Student: The target is the cold-shock domain of human Lin-28 homolog B: RGTGHCKWFNVRMGFGFISMINREGSPLDIPVDVFVHQSKLFMEGFRSLKEGEPVEFTFKKSSKGLESIRVTGP

The starting design is an antibody Fv: VH: QVQLVESGGGVVRPGRSLRLSCAASGFTFSNYIMNWVRQAPGKGLEWVAYITPDDSITYYRDSVKGRFTISRDDSKNTLYLQMNSLRTEDTAVYYCARDTPVKSDDGLSFYVMAVWGLGTTVTVSS VL: DIVMTQSPLSLSVTPGEPASISCRSSQSLSYPGAPDMVDWYLQKPGHSPQLLIYLASNRASGVPDRFSGSGSGTEYTLKISRVEAEDVGVYYCMQHLSNATTFGQGTKLEIK

Modelled complex:
């Protein structure tokens, strides 16, 4: 479980990265990138994020790195 | 049977306006991101703009921002490109193209421009 | 904008021989969790562009298996194992990693 903000998002392709700043309730010294796909966004409107948009999310570790499971606004 | 047909091209003077249309058939138009791509005579392909369904989020190449407006009318299955303040460098064949969903190895959906229209020619000259 | 640079810009090939077209991006197109957002198109003379390869290495429907794509990072390659007369046209790579999609300049393939 983590919180952070959208680092960047390609609206057309439906994916991007979250910059995680808190992990498991603890602040991180260095933010960690978390992959986000449009199918994991649970928000109103078109399936996208804006750069800097605050988010709350769950994630998992995979062979490719960290990837979001469920992303919401704060 | 999926088909895109552009219209509205023509010969105009610099500074004038044109509106291009793209009539869509054979698919549920309102579910798809749509694009305009152009090609100047003897030159390569150049992406112009896209528009999403739902909220109609738009993106434009820098050289057309403020002059061109992409829009859609889902009730008419039609994509539009309003081109204002036309310049000679806007002379091109203009294609509409539909993003088509494809799956990655992980089963996630991404999109590719797999369906293209025939193009409509815009000539901007004195 | 991400610049896509193709090499060569023109290619003349004897029928039955292989061909290779490279495309280099101004920045890496490989990101963890995402496929490489590079597609290849062929525009035959007098026709609209047609998709050949998507997401770096996948053949589009109806594309012969003599066409293949590969690459990662900043280097991507389209290969034709044995060129045929119907392969004549201009080949474009395209990135769609960013919202501002960009094409390479094109590679004209001709039969020798």

How does it sit?

Tutor: Every structure and binding change here comes from a computed assessment of the interface, not from measurement. Numbering runs sequentially along each chain.

Heavy-chain I33, Y50 and D99 surround target R12, with D99 forming a salt bridge, while CDR-H2 rests against target F46. CDR-H3 and CDR-L1 cover the target's aromatic face of W8, F15, F17, F35 and H37. The CDR-L3 backbone hydrogen-bonds to target N10.

Student: What do light-chain Y31W and A34M do in CDR-L1?

Tutor: Predicted binding is reduced. Y31 lies against target W8 and F17, and A34 against target F15. Both replacements are larger and may crowd this face, but the variant cannot be placed reliably.

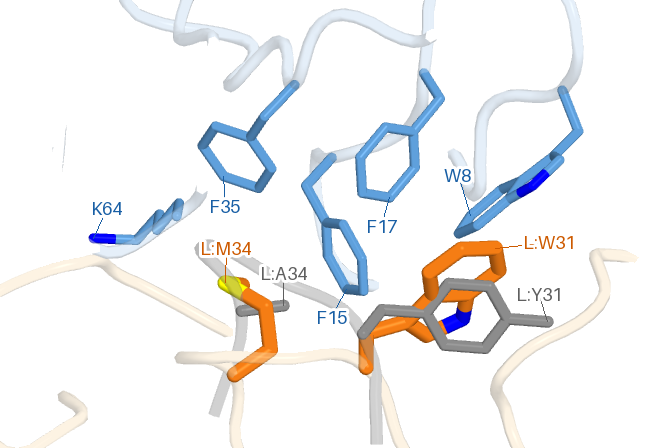
Light-chain Y31W and A34M near target W8, F15 and F17, with old side chains gray, new ones orange and target residues blue. These views use one predicted model apiece and draw its polar contacts as dashes; the discussion ignores those that don't recur across predictions.

Student: And heavy-chain N35E in CDR-H1 with P53W in CDR-H2?

Tutor: Predicted binding is essentially unchanged, so the starting design remains the current lead. W53 meets target F46 as proline does. E35 gains a salt bridge to target R12 while heavy-chain D99 loses its own, which may be an even trade.

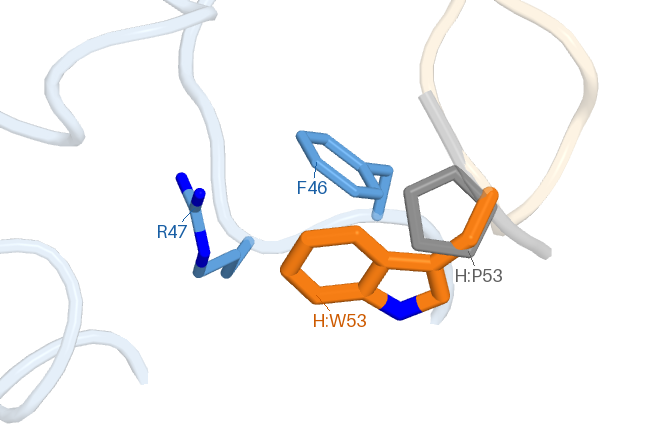
Heavy-chain P53W beside target F46 and R47.

Student: What about heavy-chain N35Q with light-chain H96F in CDR-L3?

Tutor: The modelled interface deteriorates. N35 only grazes target R12, whereas H96 touches target M13 and bonds through its backbone to target N10. The new pose is uncertain, leaving the cause open.

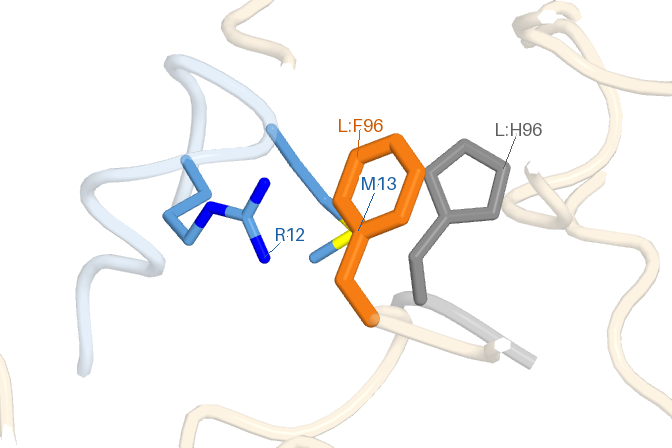
Light-chain H96F near target R12 and M13.

Student: How do heavy-chain D55G in CDR-H2 and light-chain N99S in CDR-L3 fare?

Tutor: The pair is predicted to be harmful. D55 and N99 hydrogen-bond to the target backbone at F46 and V11, respectively. Shorter residues might lose that reach, though there is no dependable pose to confirm it.

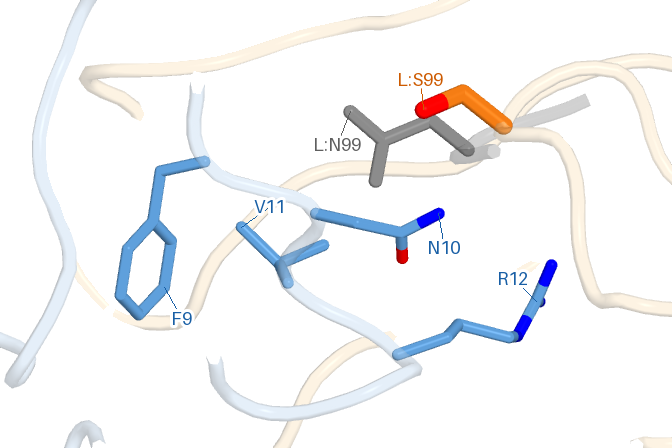
Light-chain N99S beside target N10 and V11.

Student: Suppose heavy-chain D55G comes with light-chain Y31I instead?

Tutor: Predicted binding is again reduced, with no clear placement. Isoleucine removes the ring facing target W8 and F17, but D55's hydrogen-bonding group goes too, so neither change can be singled out.

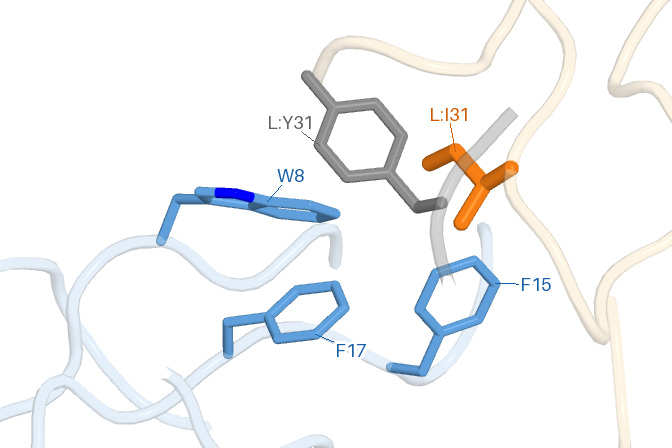
Light-chain Y31I near target W8, F15 and F17.

Student: What happens with heavy-chain L108M in CDR-H3 and light-chain G33F in CDR-L1?

Tutor: The modelled interface improves, making this the current lead. M108 keeps leucine's contacts with target F35 and H37. Where glycine hardly reaches target F35 and K64, F33 settles against both, plus G65, L66 and E67. Filling that space plausibly helps, although methionine may contribute.

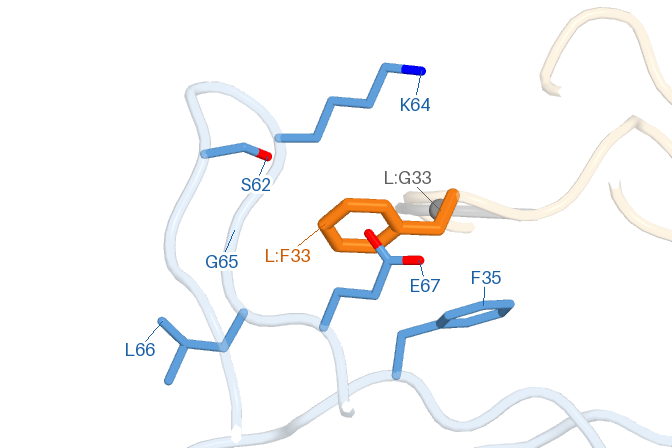
Light-chain G33F beside target F35 and K64 through E67.

Student: From there, what of heavy-chain F110N in CDR-H3 and light-chain F33N?

Tutor: Predicted binding is greatly reduced. In the current lead, F110 covers target F15 and H37, and F33 sits by target F35. Small polar amides probably cannot replace that nonpolar surface, though the variant's arrangement is unresolved.

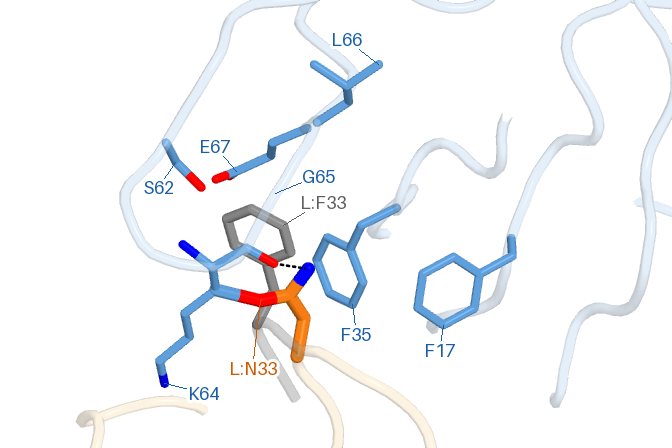
Light-chain F33N near target F17, F35 and K64.

Student: And heavy-chain S104D in CDR-H3 with light-chain N99E?

Tutor: They are predicted to be harmless, but are not kept. Neither serine nor aspartate at 104 steadily touches the target. E99 preserves the contact with target N10 and the bond to target V11's backbone, which may explain the tolerance.

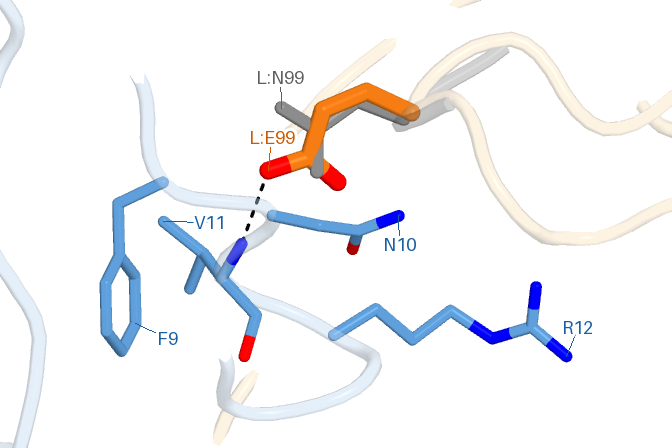
Light-chain N99E alongside target F9 through R12.

Student: How does the round with heavy-chain F110H and light-chain A34V go?

Tutor: The modelled interface deteriorates. V34 keeps target F15 and adds F35, but H110 loses target H37 and only brushes M13 and F15. A smaller, more polar ring seems less suited to this patch, though valine's part is not isolated.

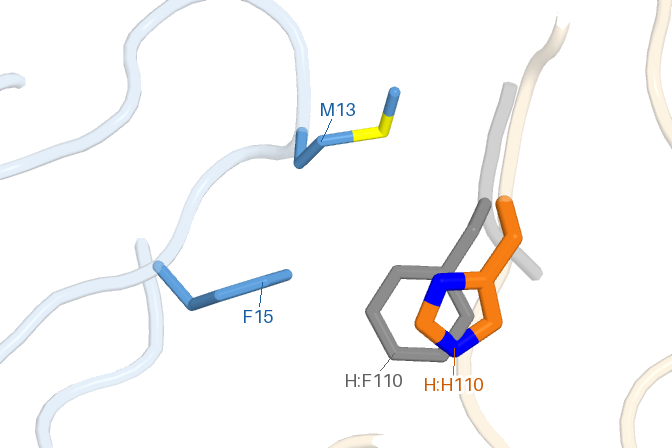
Heavy-chain F110H near target M13 and F15, with the old binder laid onto the new pose.

Student: What about heavy-chain I33T in CDR-H1 with P53N?

Tutor: Together they are predicted to be harmful. T33 retains target R12 but lets go of F46, and N53 gives up proline's contact with that same ring. Heavy-chain D54 gains a salt bridge to target R47, apparently too little to replace the nonpolar cover.

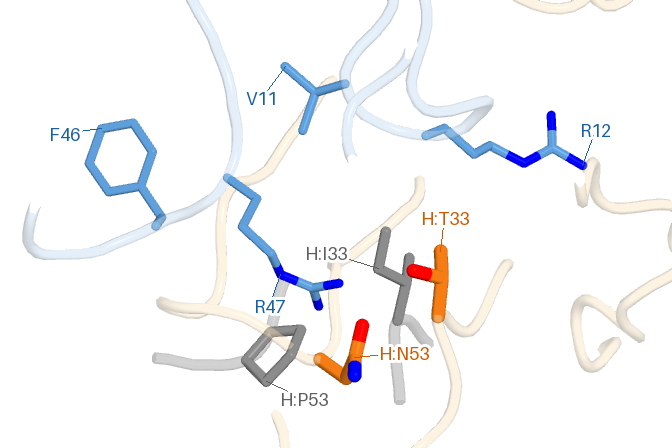
Heavy-chain I33T and P53N near target R12, F46 and R47.

Student: And heavy-chain I57M in CDR-H2 with light-chain N99E?

Tutor: Predicted binding stays about level, and the current lead stands. Methionine touches target V11 and F46 just as isoleucine does, and E99 again holds the target V11 backbone. Both appear to take over the old roles.

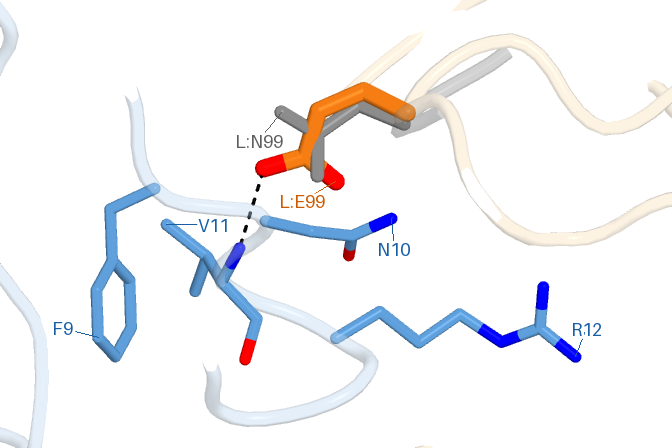
Light-chain N99E next to target N10 and V11.

Student: What do heavy-chain D99Y and S109N do in CDR-H3?

Tutor: The modelled interface deteriorates sharply. Position 109 keeps its backbone bond to target H37. Y99 hydrogen-bonds to target R12 and touches M13, but a neutral tyrosine cannot supply aspartate's salt bridge. Heavy-chain N35 and Y50 also lose bonds to that arginine, so a poorly satisfied charge is a likely cause.

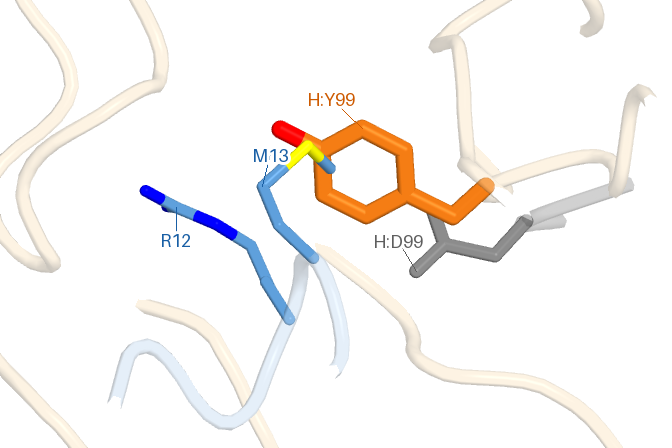
Heavy-chain D99Y beside target R12 and M13.

Student: How about heavy-chain Y50M in CDR-H2 and Y111W in CDR-H3?

Tutor: This pair is predicted to be very harmful. Y50 lies along target R12 and bonds to its backbone, while Y111 meets target M13 and R47. Methionine lacks the hydroxyl and tryptophan adds bulk, but without a trustworthy pose either explanation is conjecture.

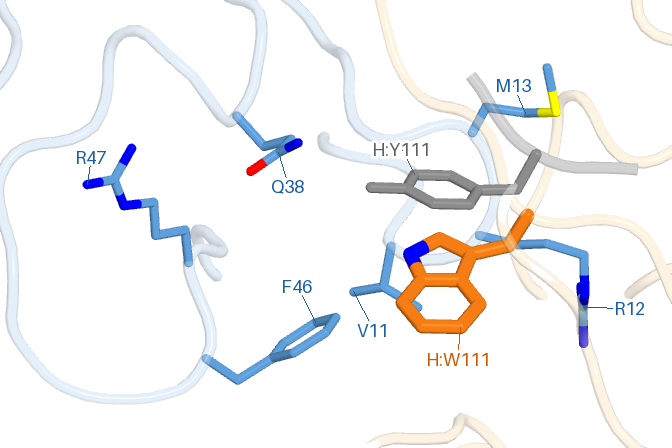
Heavy-chain Y111W near target R12, M13, Q38 and R47.

Student: And heavy-chain F110L with light-chain F33N?

Tutor: Predicted binding falls steeply, and the placement is unreliable. The rings facing target F15 and H37 on one side and F35 on the other are both gone. Keeping position 110 nonpolar evidently does not rescue a design carrying N33.

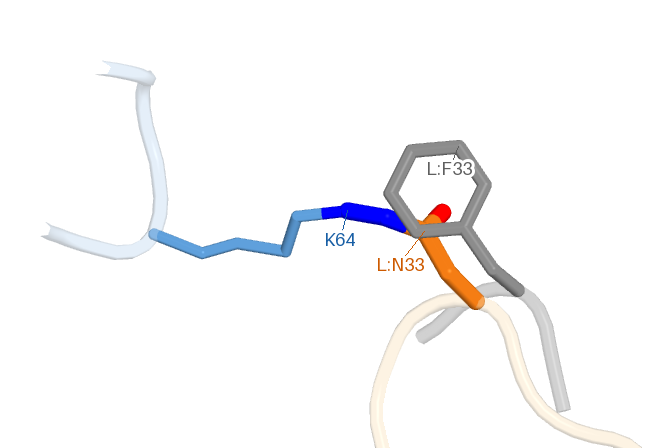
Light-chain F33N near target K64, with the old binder laid onto the new pose.

Student: What if heavy-chain D55G accompanies light-chain M37L in CDR-L1?

Tutor: Predicted binding is about the same, and neither is kept. L37 touches target M13 and F15 as methionine does. G55 loses the bond to target F46's backbone, which therefore looks dispensable. That casts suspicion on its earlier partners, light-chain N99S and Y31I, although the background differs.

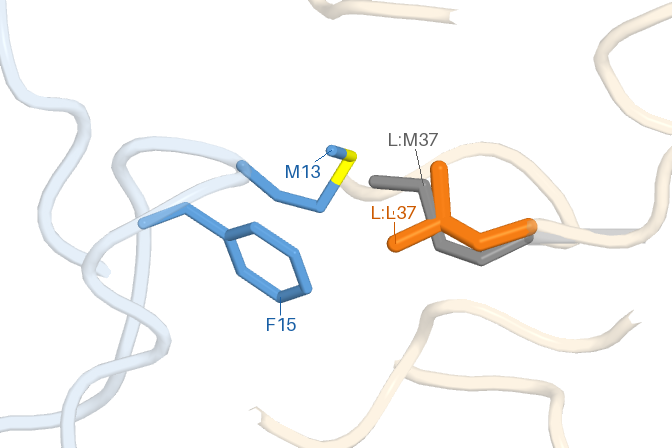
Light-chain M37L beside target M13 and F15.

Student: What comes of heavy-chain D55R with light-chain S98R in CDR-L3?

Tutor: Predicted binding is improved, and both join the current lead. R55 drops the bond to target F46 and has no lasting contact. Position 98 trades a backbone bond to target N10 for contact with target W8. Arginine's flat, charged end suits aromatic rings, a possible reason, but the two changes are not separated.

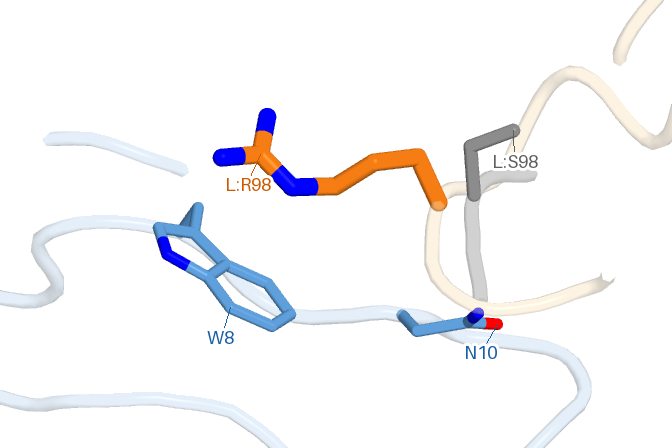
Light-chain S98R near target W8 and N10.

Student: Then light-chain Y31V with T101L in CDR-L3?

Tutor: The modelled interface deteriorates. V31 keeps target F17 but no longer reaches W8. L101 touches target R12 without threonine's hydrogen bond. Either loss could matter.

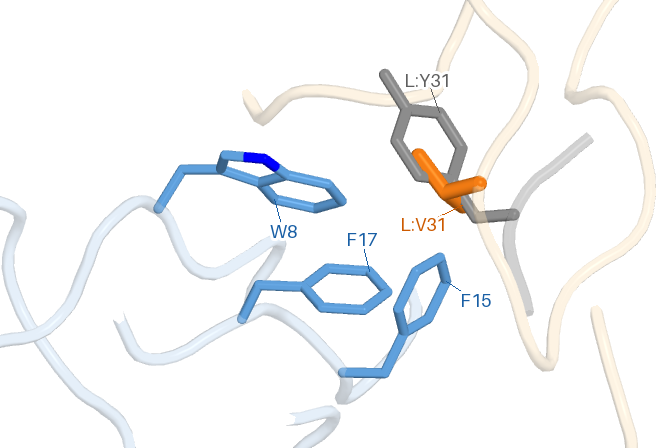
Light-chain Y31V beside target W8, F15 and F17.

Student: And light-chain Y31V with M37L?

Tutor: That is also predicted to be harmful. L37 retains target M13 and F15, while V31 meets target F15 and F17 but misses W8. Since M37L is tolerated in an earlier round, losing tyrosine is the likelier cause.

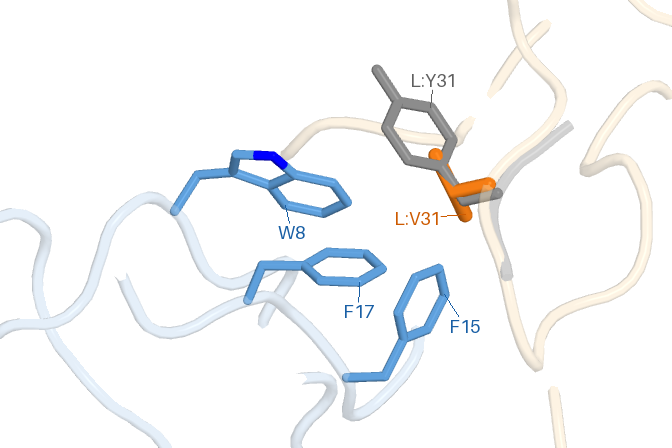
Light-chain Y31V with target W8, F15 and F17.

Student: What about heavy-chain Y111V with light-chain F33I?

Tutor: The pair is predicted to be helpful and is kept. V111 retains target M13 and exchanges R47 for R12. I33 holds target F35, K64, G65 and E67, losing L66. Nearby, heavy-chain F110 gains target M13, and light-chain P32 and A34 gain target F17 and F35, respectively. Smaller nonpolar side chains may let both loops settle closer, though the credit cannot be divided.

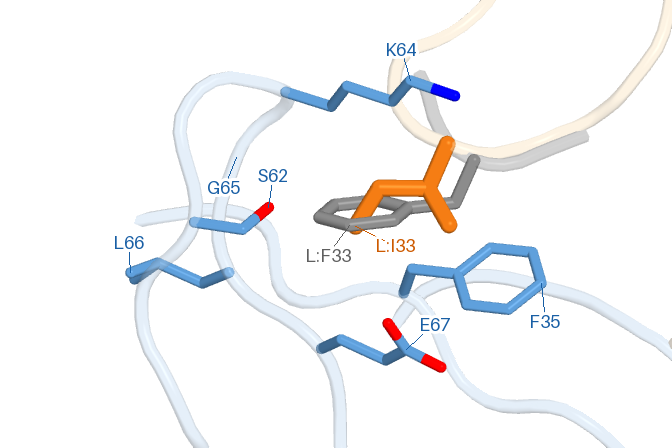
Light-chain F33I near target F35 and K64 through E67.

Student: Which design comes out best overall?

Tutor: It is this one: VH: QVQLVESGGGVVRPGRSLRLSCAASGFTFSNYIMNWVRQAPGKGLEWVAYITPDRSITYYRDSVKGRFTISRDDSKNTLYLQMNSLRTEDTAVYYCARDTPVKSDDGMSFVVMAVWGLGTTVTVSS VL: DIVMTQSPLSLSVTPGEPASISCRSSQSLSYPIAPDMVDWYLQKPGHSPQLLIYLASNRASGVPDRFSGSGSGTEYTLKISRVEAEDVGVYYCMQHLRNATTFGQGTKLEIK

It carries heavy-chain D55R, L108M and Y111V with light-chain G33I and S98R. Predicted binding is greatly improved over the start, and the interface is modelled with confidence.

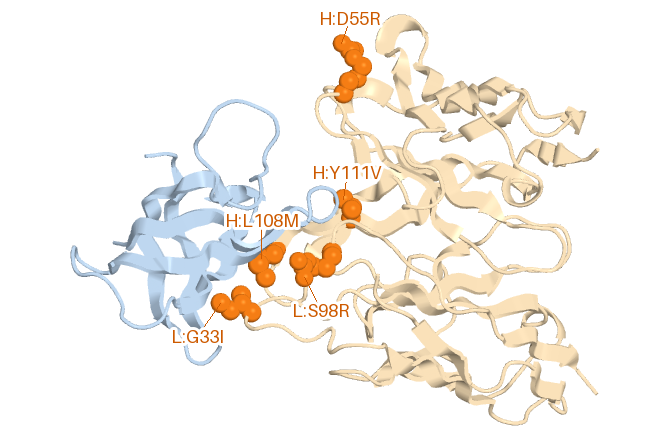
The final complex, with the target pale blue, the binder pale orange and side chains that differ from the start as orange spheres.

Student: So what does this target want from a binder?

Tutor: The predictions favor close nonpolar cover of its aromatic face: light-chain Y31 over target W8 and F17, heavy-chain F110 over target F15 and H37, and isoleucine or phenylalanine at light-chain 33 beside target F35. The best design also places light-chain R98 against target W8 and a compact heavy-chain V111 against target M13.

For target R12, they favor an acidic partner, heavy-chain D99, supported by heavy-chain Y50 and light-chain T101. Target F46 suits nonpolar neighbors such as heavy-chain I33 and P53, and the target V11 backbone accepts asparagine or glutamate at light-chain 99.

Because the changes come in pairs, these preferences are inferences. They argue against replacing light-chain Y31, leaving target R12 without a countercharge, or putting polar residues at heavy-chain 33, 53 and 110 or light-chain 33.